Student: The target is a Sel1 repeat-containing family protein from Salmonella enterica, with this sequence: MIHRHSTGLNRQHYKAIAPARKDWRICMAMGKDVGKIYPLPPFGTRRARYKRAATRNIRWAYCYYIGKGIKQDYQQAIYWFRKAADQGDDDAYNSIGWMYKCGHGVEQNYSLALEWFHKSAECNNSSGWYNLGCMYRDGYGTAQDLQQALYWFKKAQPTGKWNVDEEIRKLEAQLHA

The starting design is a 63-residue minibinder: MKVEDLTKEQKEKLIKIMVDRAPDSEDWKMVFEFAVADRHNIPFGGWEKVLKKFGITDDDDLE

This is the structural model for those sequences.
């Protein structure tokens, strides 16, 4: 029988990626805290349950990545980011892009980082717009394309989250030189 | 100001302070984004908002 080829299968199937139940409870307790329970949506709509599941998954991912209340573990972090991404969480798309860019919990891969950042940007995630600007500016996972970089930084600019004003000026000067 | 030129060790201490003080998942996301941003992509005004959010002042010891 021919071996199945999959880049995902060459990365070990981490059954151990799923946290122990004790670790899950510790992270949730450390992140219980204040205000996040309140105001929770009531029991309810399928959409509300779907949102709560995605919110839970990405909170596990952040906890494992930054070491909040649990030992830092990039393998667990990317497992939970993937679970959140499966639920349509566009912050998870962006975070997975970062993990591929940095080589945290996965082998560094700029092409995959770019794909994940595009997925985030398609959901109008402003961090995804900023990150695409950086990738095209620096030629990471793609040929350098200063016009693309400028386009994405200009999309991110009105949000005020990232200070891109100087970067935009530099790019415009370079493109007119 | 004094935080613009943080060493790698000082940035790691800053991240630990932010982890300790971050009460909810929006703050954990902010810590994540700060931790993964490379030094050249952190705008000067951006991390000032991070310091204010977490109540980090000149009195905090990063040494």
């Amino acid at each position: 029988m021919i071996h199945r080829h999959s880049t995902g299968l060459n990365r070990q199937h981490y059954k151990a990626i799923a946290p122990a139940r004790k670790d899950w409870r510790i992270c949730m307790a450390m992140g219980k805290d204040v205000g996040k329970i309140y105001p929770l949506p009531p029991f309810g709509t399928r959409r509300a349950r779907y949102k709560r599941a995605a919110t839970r998954n990405i909170r596990w991912a952040y906890c494992y990545y930054i070491g909040k209340g649990i030992k830092q573990d990039y393998q667990q972090a990317i497992y939970w980011f993937r679970k959140a991404a499966d639920q349509g969480d566009d912050d998870a798309y962006n975070s997975i892009g970062w993990m591929y860019k940095c080589g945290h919990g996965v082998e560094q891969n700029y092409s995959l980082a770019l794909e994940w950042f595009h997925k985030s940007a398609e959901c109008n995630n402003s961090s995804g717009w900023y990150n695409l600007g950086c990738m095209y500016r620096d030629g990471y996972g793609t040929a350098q394309d200063l016009q693309q970089a400028l386009y994405w930084f200009k999309k991110a600019q009105p949000t005020g989250k990232w200070n891109v004003d100087e970067e935009i000026r530099k790019l415009e000067a370079q493109l007119h030189a | 100001m004094k935080v613009e030129d943080l060493t790698k060790e000082q940035k790691e201490k800053l991240i630990k302070i932010m982890v300790d003080r971050a009460p909810d998942s929006e703050d954990w996301k902010m810590v994540f984004e700060f931790a993964v941003a490379d030094r050249h992509n952190i705008p000067f005004g951006g991390w000032e908002k991070v310091l204010k959010k977490f109540g980090i002042t000149d009195d905090d010891d990063l040494e």

What does the site look like?

Tutor: The binder's second helix lies across several target helices. Binder Phe32 sits among target Tyr62, Tyr65, Phe81, Ser95 and Trp98, with binder Trp28, Val31 and Val36 packing nearby. Charged target residues, including Arg59, Lys68, Asp91 and Lys161, border this aromatic patch. All structures and changes in binding here are computed, not measured.

Student: Does the first step, A22D/S25D/A37V, hurt binding?

Tutor: Yes, predicted binding suffers badly. Binder Ala22 originally makes a backbone hydrogen bond to target Lys68, Ser25 rests against target Arg59, and Ala37 grazes target Trp98. The variant cannot be placed reliably, so the contacts do not identify a culprit. The starting design remains the current lead.

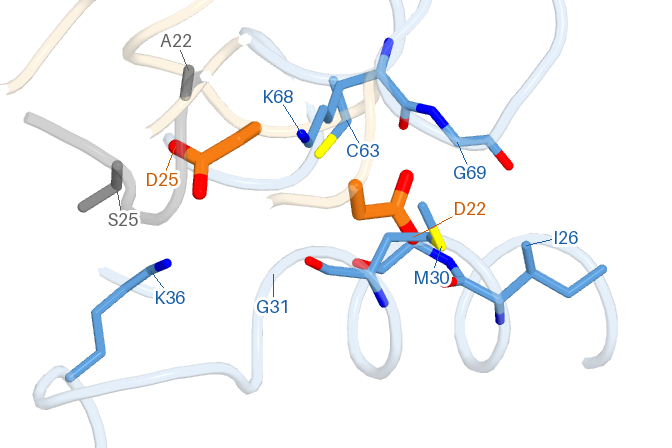
A22D/S25D laid onto the earlier pose near target Lys36 and Lys68, with old side chains gray, new ones orange and target residues blue. Only one of the repeated predictions is pictured each time, with dashes for its possible hydrogen bonds; the text goes by what most predictions agree on, which may be fewer bonds.

Student: Is D20S/D38N/P43K a stronger binder, a weaker one, or no change?

Tutor: A much weaker one in the prediction, with no dependable pose. In the current lead, Asp20 bonds through its backbone to target Lys68, Asp38 has no lasting partner, and Pro43 lies against target Trp162 and Asn163. Losing proline might loosen that loop, but its effect is not isolated.

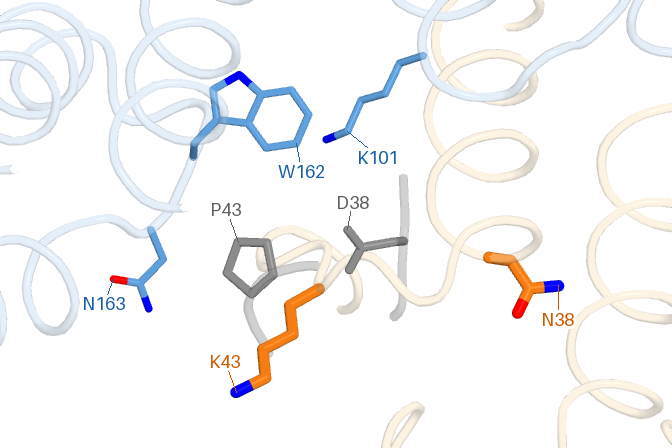
P43K/D38N laid onto the earlier pose, with target Lys101, Trp162 and Asn163.

Student: Does F32H/A37K give better affinity than the current lead?

Tutor: No, far poorer predicted affinity, and the placement becomes uncertain. Histidine is smaller and more polar than binder Phe32, so it probably suits the aromatic pocket poorly. Binder Lys37 may contribute too, putting a long, charged chain where alanine just brushes target Trp98.

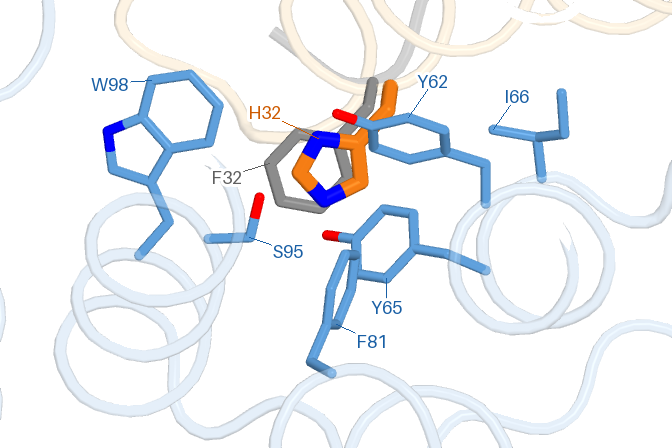
F32H among target Tyr62, Tyr65, Phe81 and Trp98.

Student: Does S25T/D38Q bind more tightly or more loosely?

Tutor: Neither; it is expected to bind about as well. Binder Thr25 keeps target Arg59 and adds Tyr62, while binder position 38 still has no steady partner. The pose shifts, trading contacts around the loop after the second helix, and the current lead stays.

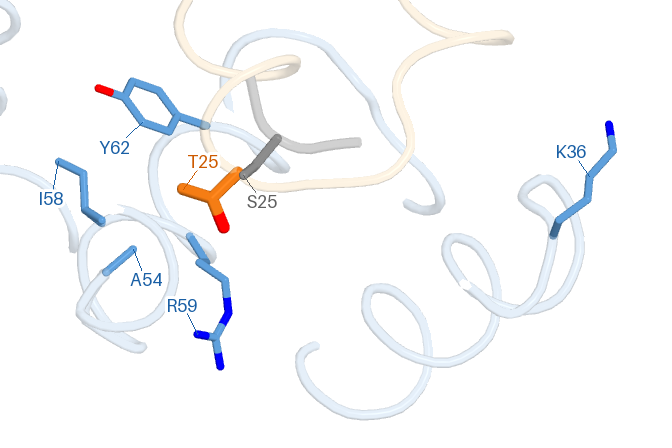
S25T beside target Arg59 and Tyr62.

Student: How does P23E/K29A affect the bound state?

Tutor: It is strongly destabilised in the model, leaving no trustworthy pose. Binder Pro23 had a backbone hydrogen bond to target Lys36, and binder Lys29 lay against target Tyr62 while forming a salt bridge with Asp91. Either a more flexible loop or the missing charge pair could matter.

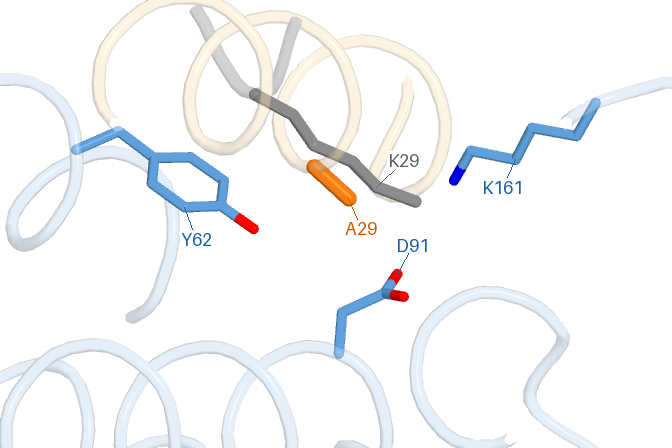
K29A with target Tyr62, Asp91 and Lys161.

Student: Does V19W/V31W hurt binding?

Tutor: Yes, the predicted loss is large. Both binder valines touch target Ile66, and Val19, in the first helix, also meets target Lys68. Two tryptophans may be too bulky there, though no reliable pose is available to show a clash.

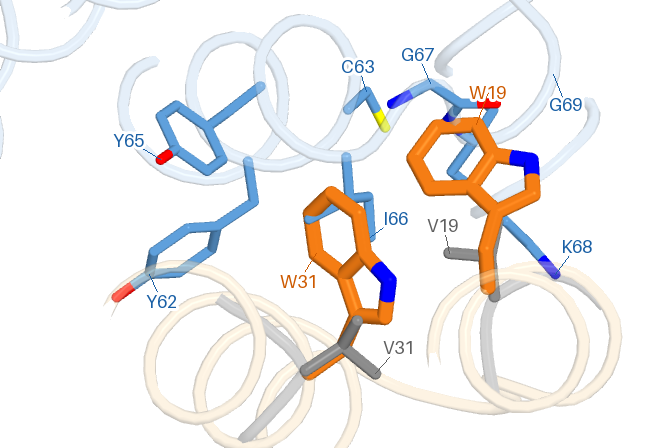
V19W/V31W laid onto the earlier pose around target Ile66 and Lys68.

Student: Where does V31Y/P43Q belong: stronger, weaker or unchanged?

Tutor: Much weaker, by prediction, and without a clear placement. It alters both the binder's contact with target Ile66 and its loop contact with target Trp162 and Asn163. Again a large ring at binder position 31 accompanies a loss, but again it has company.

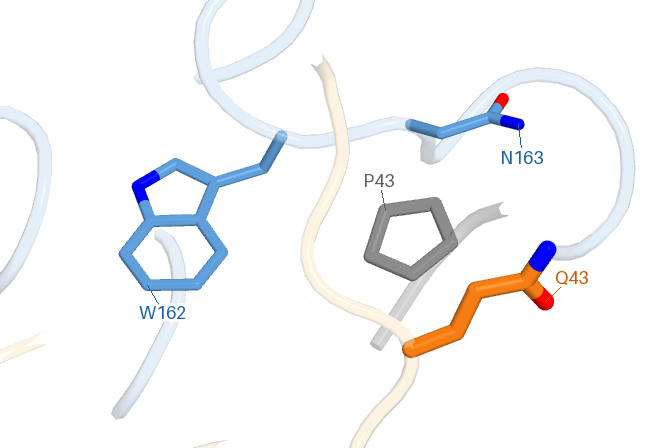
P43Q beside target Trp162 and Asn163.

Student: Does D24H/V36K improve affinity?

Tutor: No, computed affinity is poorer. Binder position 24 loses its faint contact with target Lys36. The binder's own new Lys36 keeps valine's contact with target Trp98 but loses Tyr65, and in the shifted pose binder Trp28 leaves target Arg59 and Tyr62. A charge may be unwelcome on that aromatic surface.

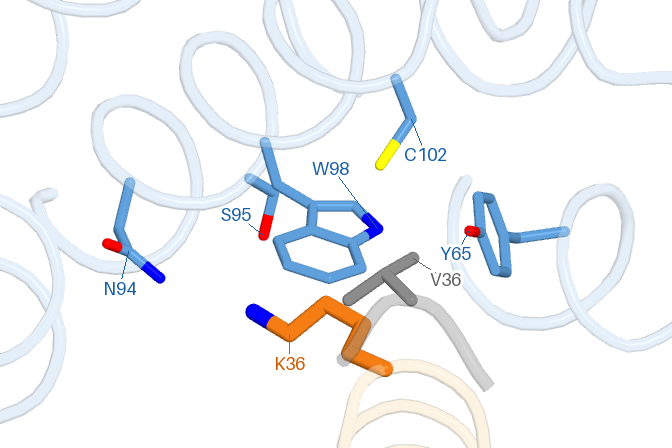
V36K with target Tyr65, Trp98 and Cys102.

Student: Is N41Y/P43E tighter or looser than the current lead?

Tutor: Neither; modelled binding is similar. Binder Asn41 had hydrogen bonds to target Tyr130 and Arg137, whereas tyrosine only skims target Trp162. Binder Glu43 retains proline's contact with that tryptophan. This suggests that neither original residue is essential, though the starting design keeps its place.

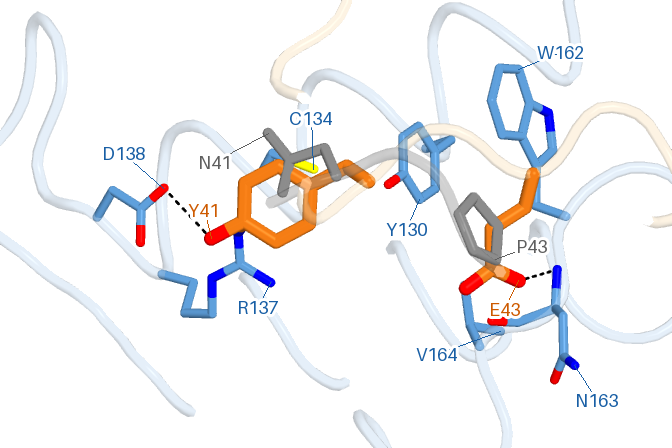
N41Y/P43E near target Tyr130, Arg137 and Trp162.

Student: What does D24N/E33I do to the bound state?

Tutor: It is predicted to be greatly destabilised, with no settled pose. Binder Asp24 only grazes target Lys36, but binder Glu33 hydrogen-bonds to target Ser127 and pairs with Lys161. Isoleucine can do neither, making it the likelier cause, though unproven.

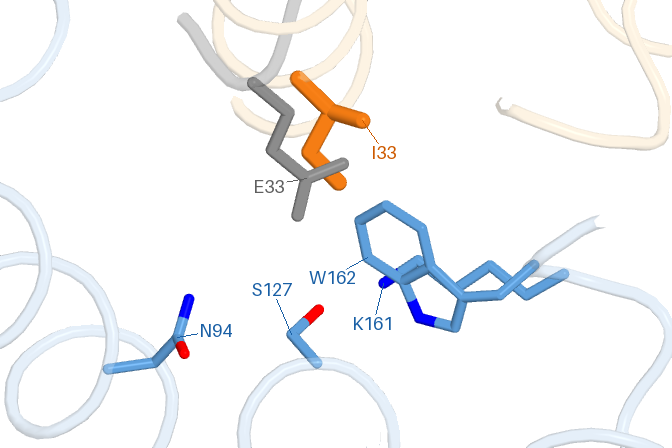
E33I with target Asn94, Ser127 and Lys161.

Student: Is P23I/S25N harmful to binding?

Tutor: Yes, very harmful in the prediction. These binder positions originally meet target Lys36 and Arg59 respectively, and their new contacts cannot be established. Both steps replacing Pro23 fare badly, so its rigidity may help position the second helix.

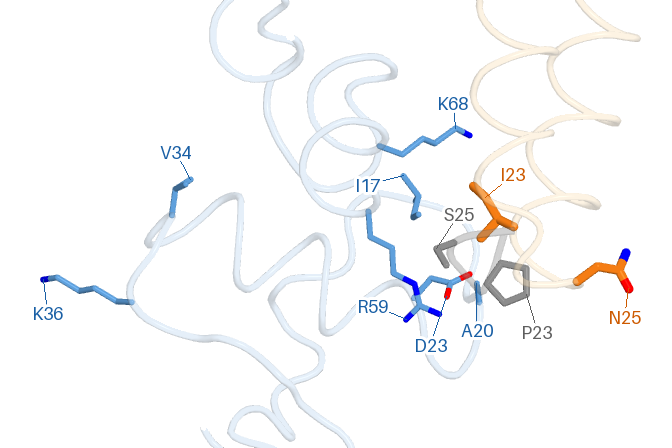
P23I/S25N near target Lys36, Arg59 and Lys68.

Student: Would you class V36A/I42E as stronger, weaker or unchanged?

Tutor: Stronger, as modelled, and it becomes the current lead. Binder Ile42 had no steady partner, while glutamate there forms salt bridges with target Lys101 and Arg137, despite nearby Asp138. The smaller binder Ala36 still touches target Trp98. The pose shifts, bringing binder Arg39 to target Tyr74 and His104, while binder Asn41 loses its hydrogen bonds. The new charge pairs and the reduced bulk could both contribute.

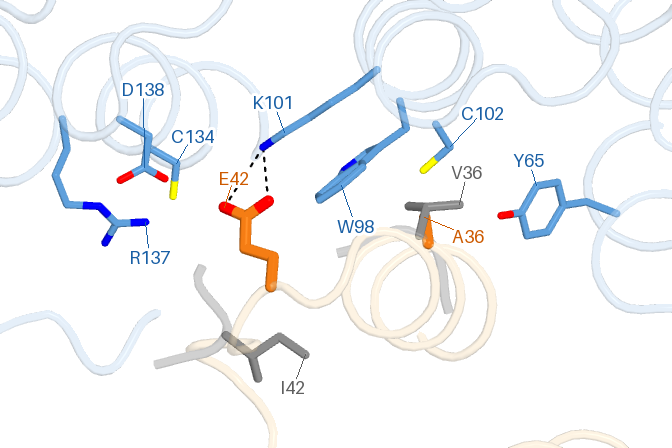
I42E/V36A with the old binder laid onto the new pose, near target Trp98, Lys101 and Arg137.

Student: Does adding V19A/W28L give better affinity?

Tutor: Yes, better predicted affinity, and both substitutions are kept. Binder Ala19 gives up target Ile66 but preserves its backbone bond to Lys68. Binder Trp28 spanned target Arg59, Tyr62, Cys63, Ile66 and Lys68, whereas leucine rests just on Tyr62. Lost contacts do not explain a gain; perhaps smaller side chains let the helix settle, as binder His40 now bonds to the backbone of target Lys101.

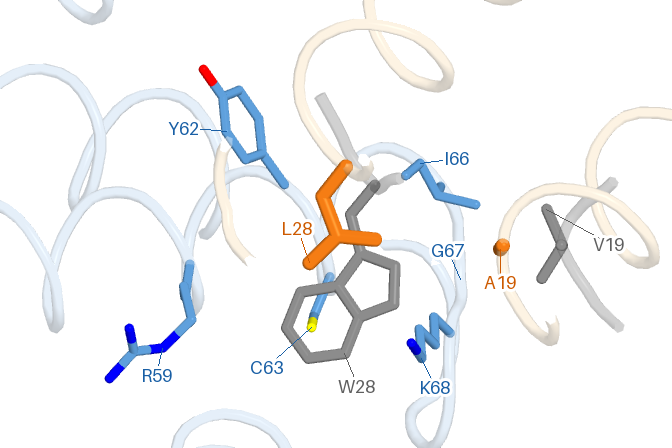
W28L/V19A with target Tyr62, Ile66 and Lys68.

Student: Does A36L/F44I bind more tightly or more loosely than that?

Tutor: Far more loosely, the model suggests, so it is dropped. Binder Leu36 reaches target Cys102 as well as alanine's neighbours in the current lead, Tyr65 and Trp98. Binder position 44 loses its light touch on target Trp162. Meanwhile binder Phe32 parts from target Trp98, and binder Glu33 from target Asn94, so leucine may be wedging the helix away.

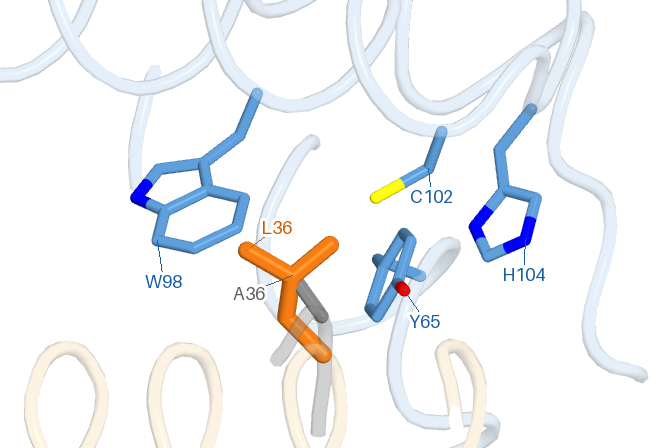
A36L among target Tyr65, Trp98, Cys102 and His104.

Student: How would you describe the effect of S25D/F34Y on the bound state?

Tutor: It is predicted to be stabilised, and this becomes the current lead. Binder Ser25 had only glancing contacts, while aspartate forms a salt bridge with target Arg59 and a hydrogen bond to Thr55. Binder Tyr34 brushes target Trp162, where phenylalanine had no steady contact. The charge pair is a plausible reason, yet S25D was also in the unfavourable first step, so its companions or the surrounding design appear to matter.

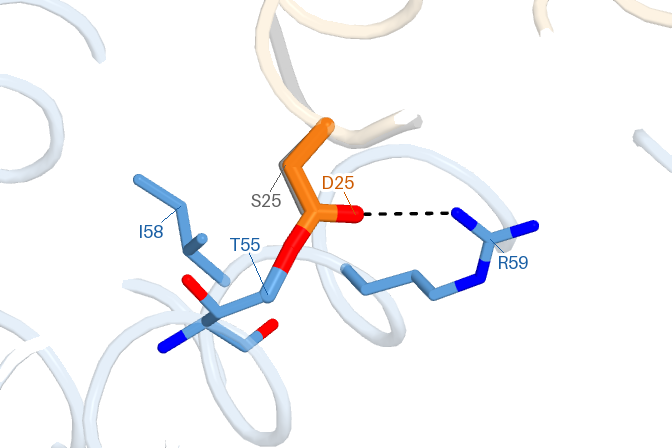
S25D beside target Thr55, Ile58 and Arg59.

Student: Does K16Q/K29A hurt binding?

Tutor: No, predicted binding is essentially unchanged, and the pair is not kept. Binder Lys16 lay against target Ile66 and Gly67; glutamine instead hydrogen-bonds to the Ile66 backbone. Binder Ala29 keeps target Tyr62 but loses the salt bridge to Asp91. That bridge may be dispensable here, or its loss may be offset.

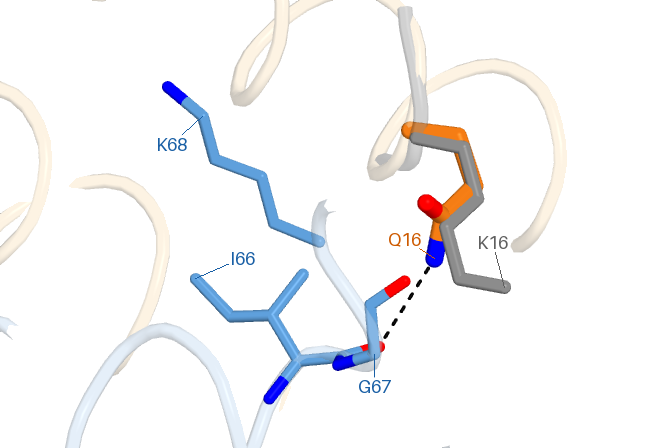
K16Q near target Ile66, Gly67 and Lys68.

Student: Does K16Q/A37S/D38L give better affinity than the current lead?

Tutor: Yes, computed affinity improves, and all three are carried forward. Binder Gln16 again swaps packing for a bond to the backbone of target Ile66, now with binder Lys29 intact. Binder Ser37 grazes target Trp98 as alanine did, and binder position 38 stays unengaged, so their contacts explain little. Backbone hydrogen bonds also appear from binder Ala22 to target Lys68 and binder Gly45 to target Tyr130, while the bond to target Thr55 goes.

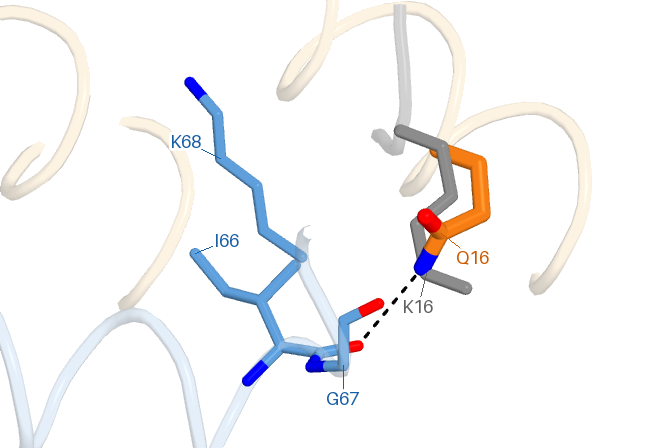
K16Q with target Ile66, Gly67 and Lys68.

Student: Does F32L/A35S raise affinity?

Tutor: No, predicted affinity is far poorer. Binder Leu32 keeps target Tyr62, Tyr65 and Phe81 but no longer reaches Ser95 or Trp98. Binder Ser35, like alanine, only skims target Tyr65. Binder Glu33 also loses hydrogen bonds to target Asn94, Trp98 and Asn131, although it gains a salt bridge with Lys161. Leucine probably cannot fill the pocket as the flat ring does.

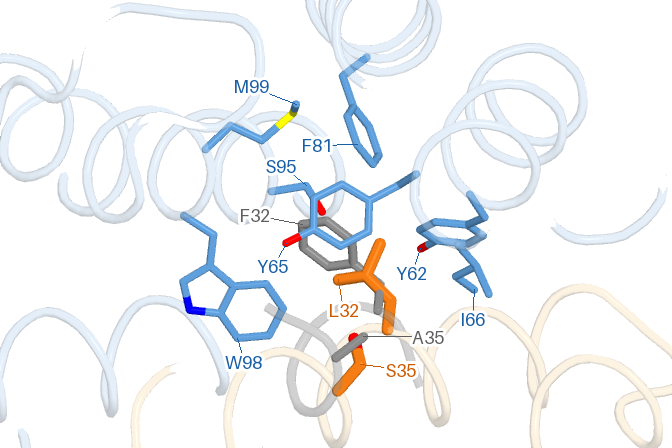
F32L/A35S among target Tyr62, Tyr65, Phe81 and Trp98.

Student: Which design is best overall?

Tutor: The one carrying K16Q/V19A/S25D/W28L/F34Y/V36A/A37S/D38L/I42E. It is predicted to bind far better than the start, with a confidently modelled interface. Its sequence is: MKVEDLTKEQKEKLIQIMADRAPDDEDLKMVFEYAASLRHNEPFGGWEKVLKKFGITDDDDLE

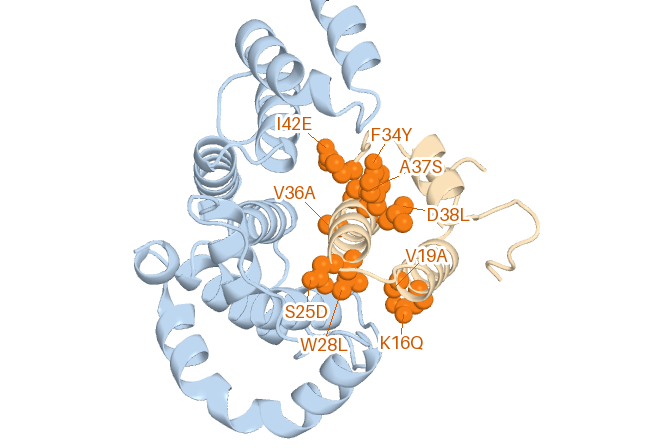
The final complex, with the target pale blue, the binder pale orange and side chains that differ from the start as orange spheres.

Student: What does this target want from a binder?

Tutor: The predictions favour a helix with Phe32 filling the target's aromatic pocket and Glu33 hydrogen-bonding to target Asn94, Trp98, Ser127 and Asn131. Around them, they favour modest nonpolar side chains on the binder: Ala19, Leu28, Val31 and Ala36. At the edges, acidic binder residues 25 and 42 complement target Arg59 and Lys101, while binder Gln16 and Arg39 engage the target backbone around Ile66.

They disfavour designs with histidine or leucine at binder position 32, isoleucine at 33, large rings at 19 and 31, long side chains at 36, or a replacement for Pro23. Since every step combines substitutions, each preference is an inference.